# Designing a minibinder against a Gongylonema pulchrum R3H domain-containing protein

The target was an R3H domain-containing protein from Gongylonema pulchrum, and the sequence used may be just one domain of it. The site was a mostly helical surface of hydrophobic and charged side chains, and the binder was a 78-residue miniprotein with four helices.

Target sequence: MHKNAKDRHMLLQLEEHMIKLVKDPERNSQKFPAMSSYNRMLVHRVAAFFGLDHNVDQNGTAVVVNKTSHTRLFWTCL

Starting binder: SFFNFLFAFMGSSMSPKELFKEFSRRMRPLLERVLGPEKARRILERIAEEAKQLSPDEVVVMFMLMYLRLERIEKAQQ

Co-folded model of the target and the binder:
């Protein structure tokens, strides 16, 4: 099932959060709120694009992303 | 929509190089319309180099985010 407006908004928000994390030398991780399995899949895919590690919490409902030596930005994020 | 078209390639058996080539061909007219031919060429050349490091799904995410950004830029121009 396709949810154009929600998916577009979620991807833009995820991109903003990932860029802010990558650019911030004081932070190495970002925890996202508990969310649906579909939205967690989006977080995982966007995190991979930025070269971030991505794991779920003990309850399996919140994703935590972490900087690695492979974390990077791309021009399309501008 | 073009967003849905891109999303349908998630999990594709196509190589990152094949995906990049196909998506660039389809995206170039939009890039040229929104940013002009010179900037569109420079952006596509820059991201071609960056895409060499990407998995198939990362290429899909790259183009989805680029498309959403271009949509916003075009809307702001109107």
């Amino acid at each position: 099932m396709h949810k154009n407006a929600k998916d577009r908004h979620m991807l833009l928000q995820l991109e903003e959060h990932m860029i802010k994390l990558v650019k911030d030398p004081e932070r190495n991780s970002q925890k996202f709120p508990a969310m649906s399995s579909y939205n967690r899949m989006l977080v995982h895919r966007v995190a991979a694009f930025f070269g971030l590690d991505h794991n779920v919490d003990q309850n399996g409902t919140a994703v935590v992303v972490n900087k690695t030596s492979h974390t990077r930005l791309f021009w399309t994020c501008l | 929509s073009f967003f849905n078209f891109l999303f349908a390639f998630m999990g594709s058996s196509m190589s990152p190089k094949e995906l990049f080539k196909e998506f660039s061909r389809r995206m170039r007219p939009l890039l040229e319309r929104v940013l002009g031919p010179e900037k569109a060429r420079r952006i596509l050349e820059r991201i071609a180099e960056e895409a060499k490091q990407l998995s198939p799904d990362e290429v899909v995410v790259m183009f989805m985010l680029m498309y959403l950004r271009l949509e916003r830029i075009e809307k702001a121009q109107q």

In the starting complex, the binder's first helix lay against target Arg8, Leu11 and Leu42, and its third against target Phe74 and Trp75. Its fourth helix crossed target Leu12, Val46 and Phe49 and formed salt bridges with target Arg8, Glu15 and Arg45.

All structures and effects on binding described here were computed, and none was measured. Each variant carried two swaps in the binder and was compared with the best design so far.

## 1. Positions 10 and 72

Swapping Met10 to Leu and Arg72 to Val was predicted to stabilize the complex. Leu10, in the loop after the first helix, rested against target Arg45 as methionine had. Position 72, in the fourth helix, only grazed target Leu12 with either side chain. The less flexible leucine may suit the aliphatic stem of Arg45, but the contacts did not explain the gain. Both swaps were carried forward.

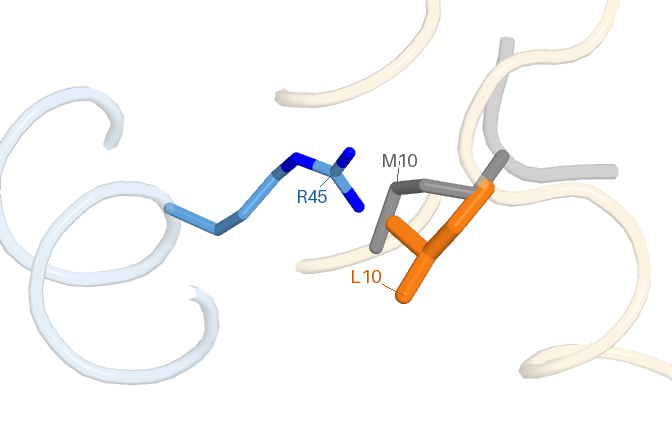
Met10 to Leu beside target Arg45, with the old side chain in gray, the new one in orange and target residues in blue. Dashes in these pictures mark polar contacts in a single prediction; some don't hold up in repeat predictions, and the text doesn't count them.

## 2. Positions 1 and 3

With Ser1 to Tyr and Phe3 to Tyr, the design was expected to be a much weaker binder. The N-terminal tyrosine lost serine's faint contact with target Asn4 and Arg8. In the first helix, Tyr3 kept target Arg8 and Leu11 but traded Asn4 for Asp7, while binder Phe7 left target Leu42. The added hydroxyl may have unsettled this helix against a partly nonpolar patch.

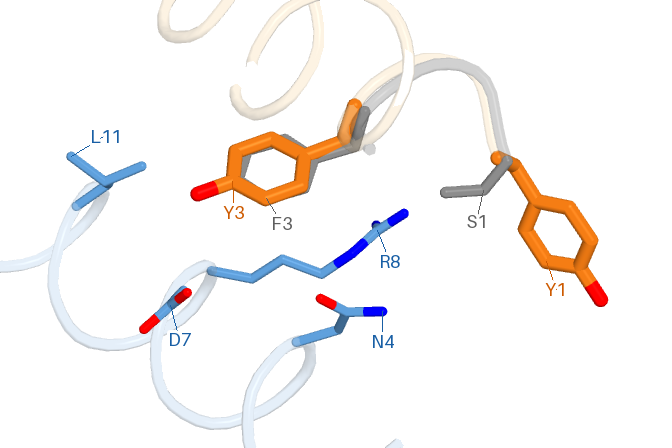
Phe3 to Tyr and Ser1 to Tyr, with target Asn4, Asp7, Arg8 and Leu11.

## 3. Positions 7 and 68

The calculation strongly disfavored Phe7 to Tyr with Leu68 to Met. Phe7 had reached from the first helix to target Asp7, Tyr38 and Leu42. Tyrosine instead lay by target Asn4 and hydrogen-bonded to Asp7. Met68, in the fourth helix, kept leucine's partners, target Arg8, Leu11 and Leu12. Binder Leu10 and Val61 lost target Arg45 and Phe49 respectively, so the disturbance apparently spread well beyond the swaps.

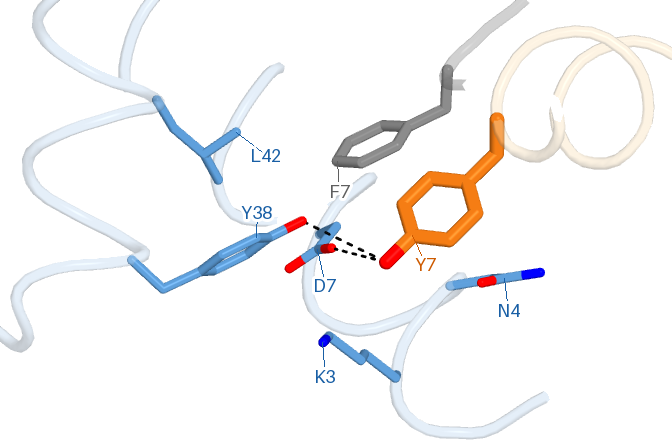
Phe7 to Tyr among target Lys3, Asn4, Asp7, Tyr38 and Leu42.

## 4. Positions 47 and 50

Ile47 to Met and Glu50 to Met, both in the third helix, gave a variant that was inferior by the score. Neither residue at position 47 held a consistent contact, and Met50 leaned on target Phe74 just as glutamate had. Further away, binder Met64 and Leu65 lost target Leu11. That loss, or the removal of a charge at position 50, may have mattered.

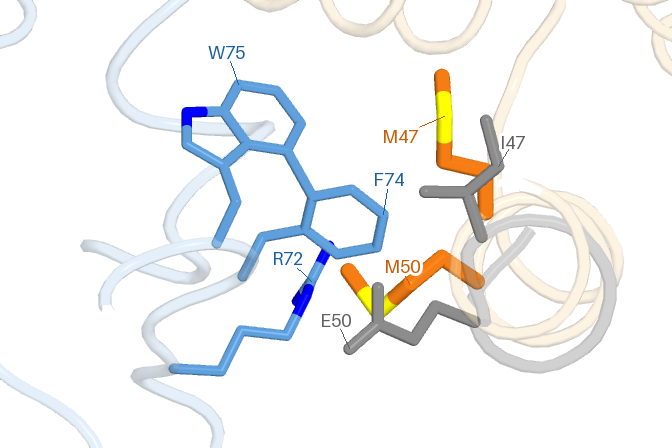
Glu50 to Met and Ile47 to Met near target Arg72, Phe74 and Trp75.

## 5. Positions 58 and 66

Glu58 to Tyr and Met66 to Trp made the design less likely to bind, by the model. In the fourth helix, Tyr58 kept target Ala48 but exchanged Phe49 for Arg45. Met66 had only brushed target Leu78, whereas tryptophan spread over Phe49, Phe74, Trp75 and Leu78. The binder moved, and its Phe7 and Leu10 lost target Leu42 and Arg45. The added bulk may have displaced the rest of the interface.

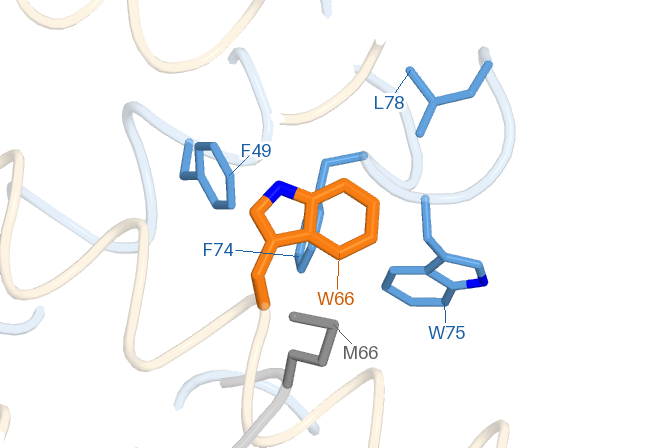
Met66 to Trp with target Phe49, Phe74, Trp75 and Leu78.

## 6. Positions 58 and 62

The pair Glu58 to Trp and Met62 to Pro was predicted to destabilize the complex severely. Both original fourth-helix residues had contacted target Phe49, and Glu58 had also met Ala48. The variant could not be placed reliably, so its contacts were unknown. Proline lacks the backbone NH that a helix needs and was a plausible cause, although the large tryptophan may have contributed.

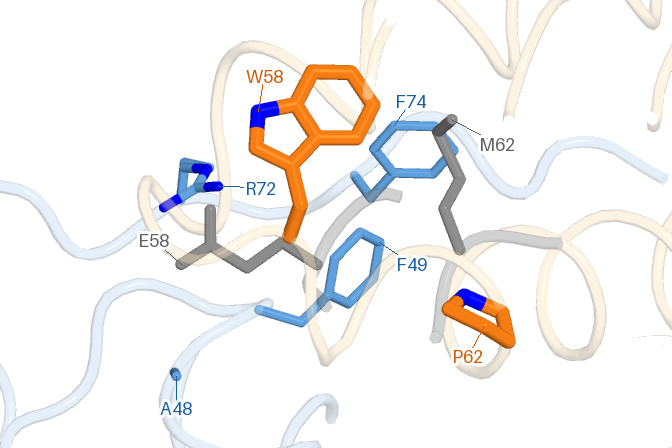
Glu58 to Trp and Met62 to Pro, overlaid on the earlier design's pose, with target Ala48, Phe49, Arg72 and Phe74.

## 7. Positions 64 and 72

With Met64 to Leu and Val72 to Arg, the design was expected to be a stronger binder. Leu64, in the fourth helix, kept methionine's contact with target Leu11, and the restored binder Arg72 still only skimmed target Leu12. Binder Phe7 gained target Leu11 as binder Leu65 lost it. Leucine may fit this hydrophobic spot more snugly. Both swaps were kept, and the return to arginine suggested that valine had not been essential earlier.

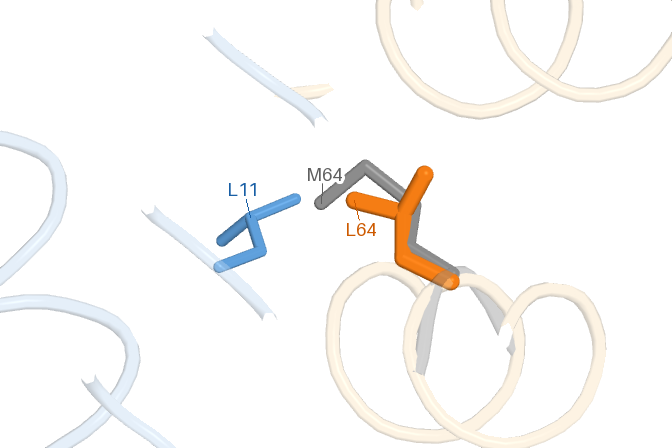
Met64 to Leu against target Leu11.

## 8. Positions 10 and 11

Leu10 to Ile and Gly11 to Trp proved far inferior by the score. In this loop, Ile10 stayed against target Arg45 and added a backbone hydrogen bond to it. Glycine had hardly reached Arg45, while Trp11 covered target Tyr38 and Met41. Binder Leu64, however, lost target Leu11. The loop may need the backbone freedom of glycine more than it needs extra contact.

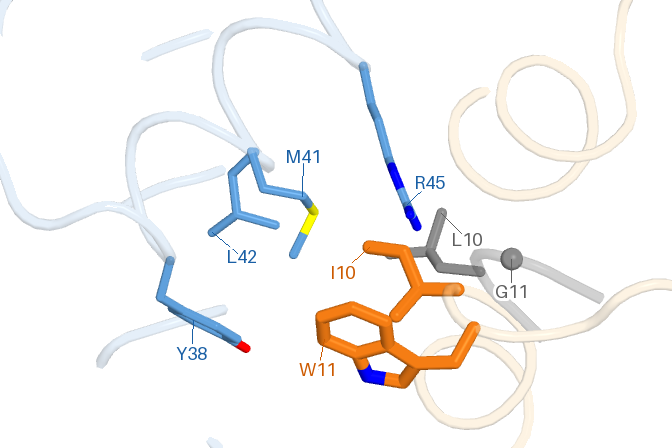
Leu10 to Ile and Gly11 to Trp near target Tyr38, Met41, Leu42 and Arg45.

## 9. Positions 39 and 66

After Lys39 to Glu and Met66 to Pro, the model rated binding much less likely. The charge reversal in the third helix removed a slight contact with target Cys77. Pro66 kept target Trp75 and added Thr76, but binder Val61 came away from target Arg45 and Val46. Proline probably distorted the fourth helix, which carried much of the interface.

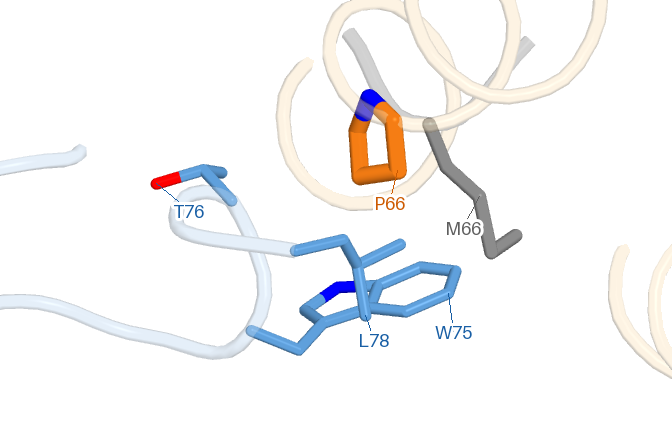
Met66 to Pro beside target Trp75, Thr76 and Leu78.

## 10. Positions 3 and 54

Phe3 to Tyr and Leu54 to Ala were strongly disfavored by the calculation. Phe3 had nestled among target Asn4, Asp7, Arg8 and Leu11. Tyrosine retained only Arg8, hydrogen-bonding to its backbone. In the loop before the fourth helix, the short Ala54 lost leucine's contact with target Phe74. The binder settled differently, perhaps because hydrophobic anchors at both ends of the site had been weakened together.

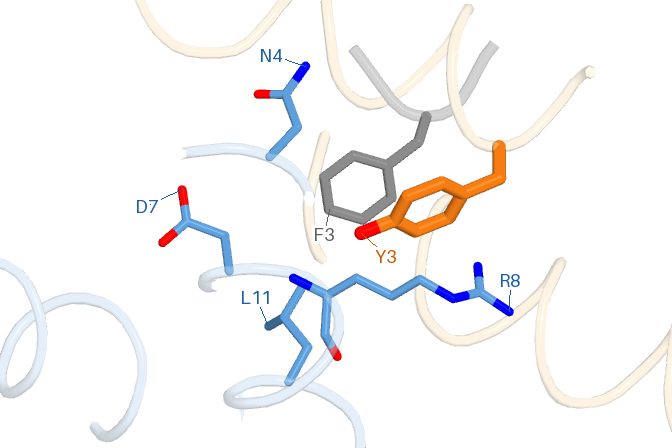
Phe3 to Tyr with target Asn4, Asp7, Arg8 and Leu11.

## 11. Positions 7 and 11

A much weaker binder was expected from Phe7 to Trp with Gly11 to Glu. Trp7 kept target Asp7, Leu11 and Leu42 but not Tyr38. Glu11 turned a marginal contact with target Arg45 into a salt bridge, while binder Glu58 lost target Phe49. The new ion pair may not have made up for a bulkier ring in the first helix or the loss of the loop's glycine.

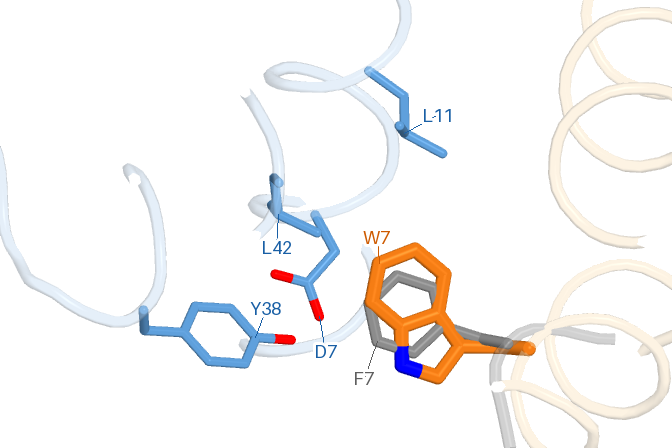
Phe7 to Trp among target Asp7, Leu11, Tyr38 and Leu42.

## 12. Positions 3 and 58

Changing Phe3 to His and Glu58 to Leu was predicted to destabilize the complex greatly. Histidine only brushed target Asn4 and Arg8, giving up phenylalanine's contacts with Asp7 and Leu11. Leu58 met target Ala48 and Phe49 as glutamate had. The visible local loss was therefore at position 3, where a smaller, more polar ring seemed a poor cover for the patch.

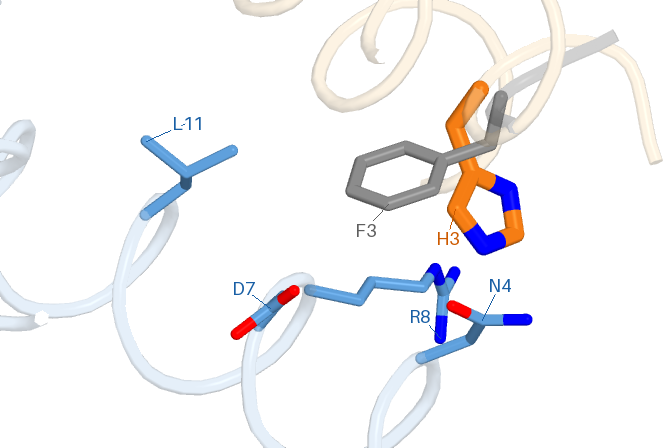
Phe3 to His with target Asn4, Asp7, Arg8 and Leu11.

## 13. Positions 3 and 50

With Phe3 to Asp and Glu50 to Tyr, the variant was far less likely to bind, by the model. Asp3 replaced phenylalanine's broad packing with a salt bridge to target Arg8. Tyr50 left target Phe74 to lie against Phe49 and Arg72, hydrogen-bonding to the backbone of the former and to the latter. Binder Phe7 also lost target Tyr38 and Leu42. The polar gains apparently could not replace the lost packing.

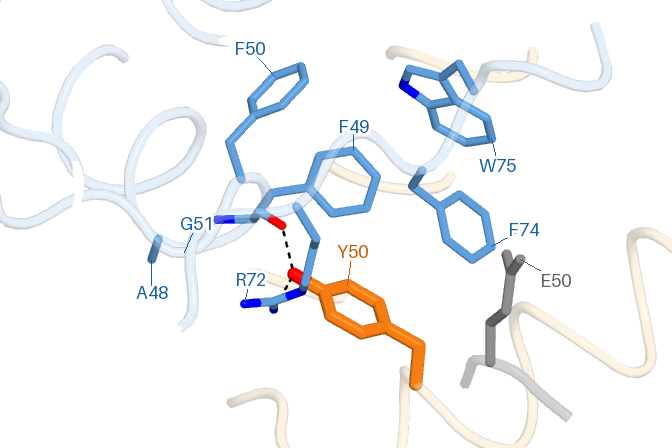
Glu50 to Tyr near target Phe49, Arg72, Phe74 and Trp75.

## 14. Positions 35 and 66

Leu35 to Tyr and Met66 to Lys left the predicted stability about unchanged. Tyr35, in the second helix, lost a faint contact with target Leu78. Lys66 moved from target Trp75 to hydrogen-bond with Thr76, and binder Glu50 also gained hydrogen bonds there. Binder Glu58, Met62 and Arg69 each lost a packing contact, so gains and losses may have canceled. Neither swap was kept.

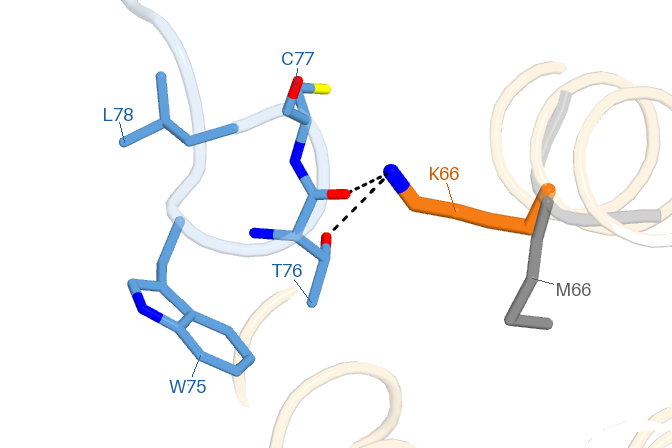
Met66 to Lys beside target Trp75, Thr76, Cys77 and Leu78.

## 15. Positions 70 and 71

The calculation heavily disfavored Leu70 to Asn with Glu71 to Phe. Late in the fourth helix, Asn70 lost leucine's slight contact with target Leu78. Glu71 had formed a salt bridge with target Arg8, which phenylalanine merely grazed. Losing that charge pair was a likely cause, although asparagine is also a poorer helix former than leucine.

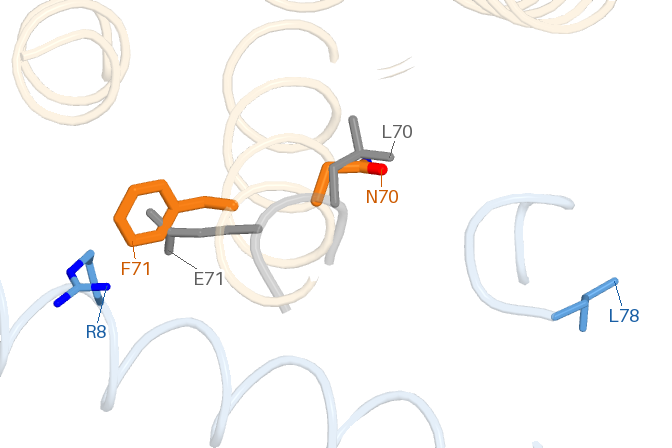
Glu71 to Phe and Leu70 to Asn, with target Arg8 and Leu78.

## 16. Positions 7 and 72

Phe7 to Arg and Arg72 to Tyr yielded a design expected to bind far more weakly. Arg7 formed a salt bridge with target Asp7 but gave up target Leu11, Tyr38 and Leu42. Tyr72 lost what little contact there had been with target Leu12. Since position 72 was peripheral, the charge placed beside a hydrophobic patch at position 7 seemed the likelier problem.

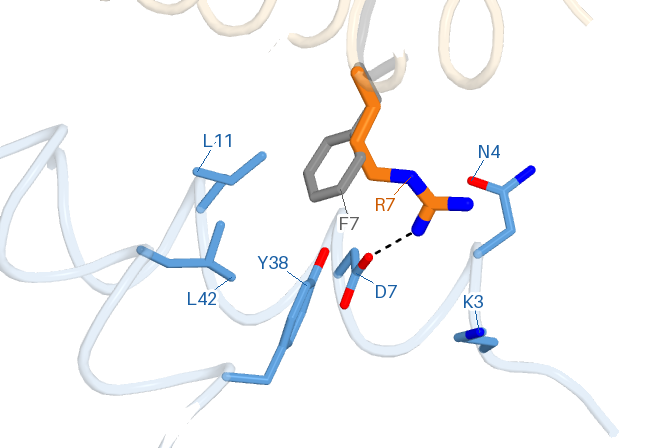
Phe7 to Arg among target Asp7, Leu11, Tyr38 and Leu42.

## 17. Positions 7 and 47

Phe7 to Met and Ile47 to Met were favored by the calculation. Met7 kept target Asp7 but lost Leu11, Tyr38 and Leu42, while position 47 moved from target Trp75 to Thr76. These contacts did not explain the gain, and they showed that reaching Leu42 was dispensable. A flexible, nonpolar side chain may simply fit position 7 more easily. Met47 had also appeared in the inferior variant 4, so its contribution stayed unclear. Both swaps were carried forward.

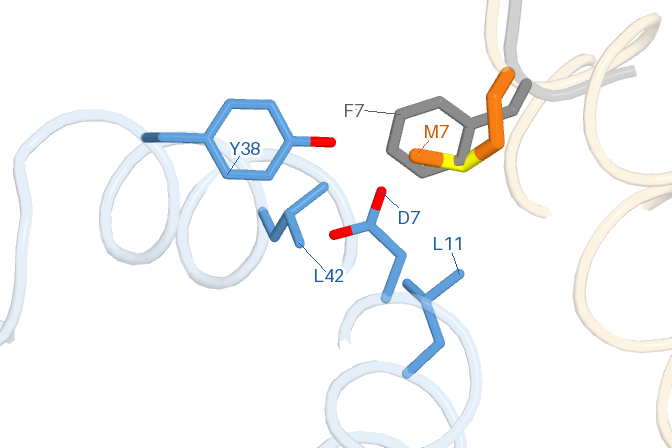
Phe7 to Met with target Asp7, Leu11, Tyr38 and Leu42.

## 18. Positions 50 and 65

Glu50 to Ile with Leu65 to Ala was much inferior by the score. Ile50 kept target Phe74 and added Phe49 and Arg72, but could not make glutamate's hydrogen bond to the target Trp75 backbone. In the fourth helix, Ala65 kept target Phe49 and lost Glu15. The binder slid, and its Arg46, Leu54 and Glu58 lost aromatic partners. Shrinking a central leucine may have left a gap that prompted the move.

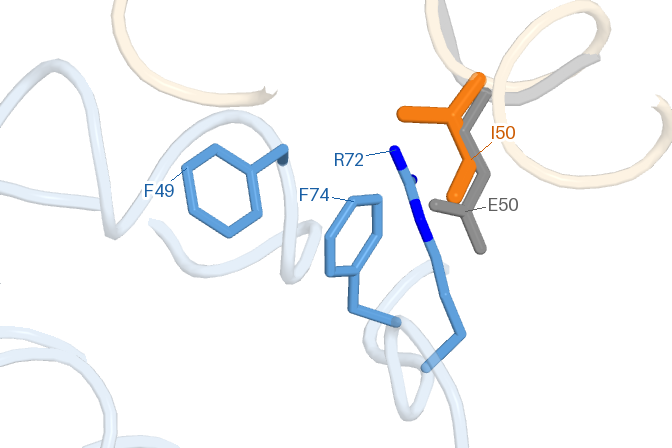
Glu50 to Ile, with the old binder overlaid on the new pose, near target Phe49, Arg72 and Phe74.

## The final design

Variant 17 was the best overall and, with a confidently modelled interface, was expected to be a much stronger binder than the start. Its net swaps were Phe7 to Met, Met10 to Leu, Ile47 to Met and Met64 to Leu.

Final binder: SFFNFLMAFLGSSMSPKELFKEFSRRMRPLLERVLGPEKARRILERMAEEAKQLSPDEVVVMFLLMYLRLERIEKAQQ

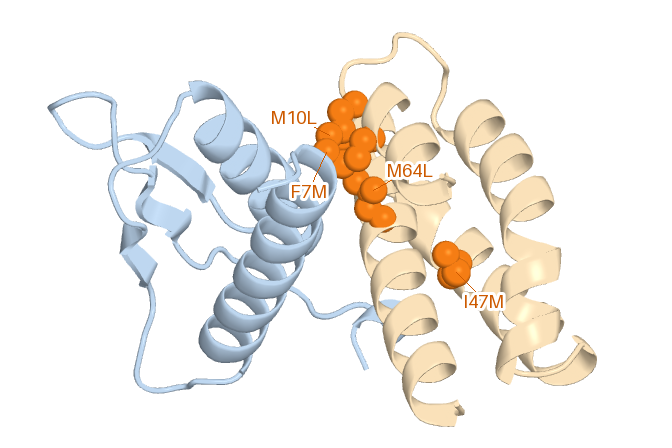
The final complex, with the target in pale blue, the binder in pale orange and the side chains that differ from the start as orange spheres.

## What this target wants from a binder

The predictions favored an unbroken fourth helix with a hydrophobic face. Binder Val61, Met62 and Leu65 covered target Phe49, while Leu64 and Leu68 covered target Leu11. Acidic residues flanked this face, with binder Asp57 paired to target Arg45 and Glu71 to target Arg8.

At one end of the site, the predictions favored phenylalanine at binder position 3, methionine at 7, and leucine followed by glycine at 10 and 11. At the other, they favored retaining binder Glu50 and Leu54 against target Phe74. Position 66 appeared to accept a long, flexible side chain, either methionine or lysine.

Because swaps came in pairs, these preferences were inferences. The calculation disfavored variants with proline in the fourth helix, more polar residues at 3, larger or charged residues at 7 and 11, large aromatics at 58 or 66, or alanine at 54 or 65. New salt bridges and hydrogen bonds did not by themselves signal a predicted gain, and the favored swaps at the interface were modest exchanges among nonpolar side chains.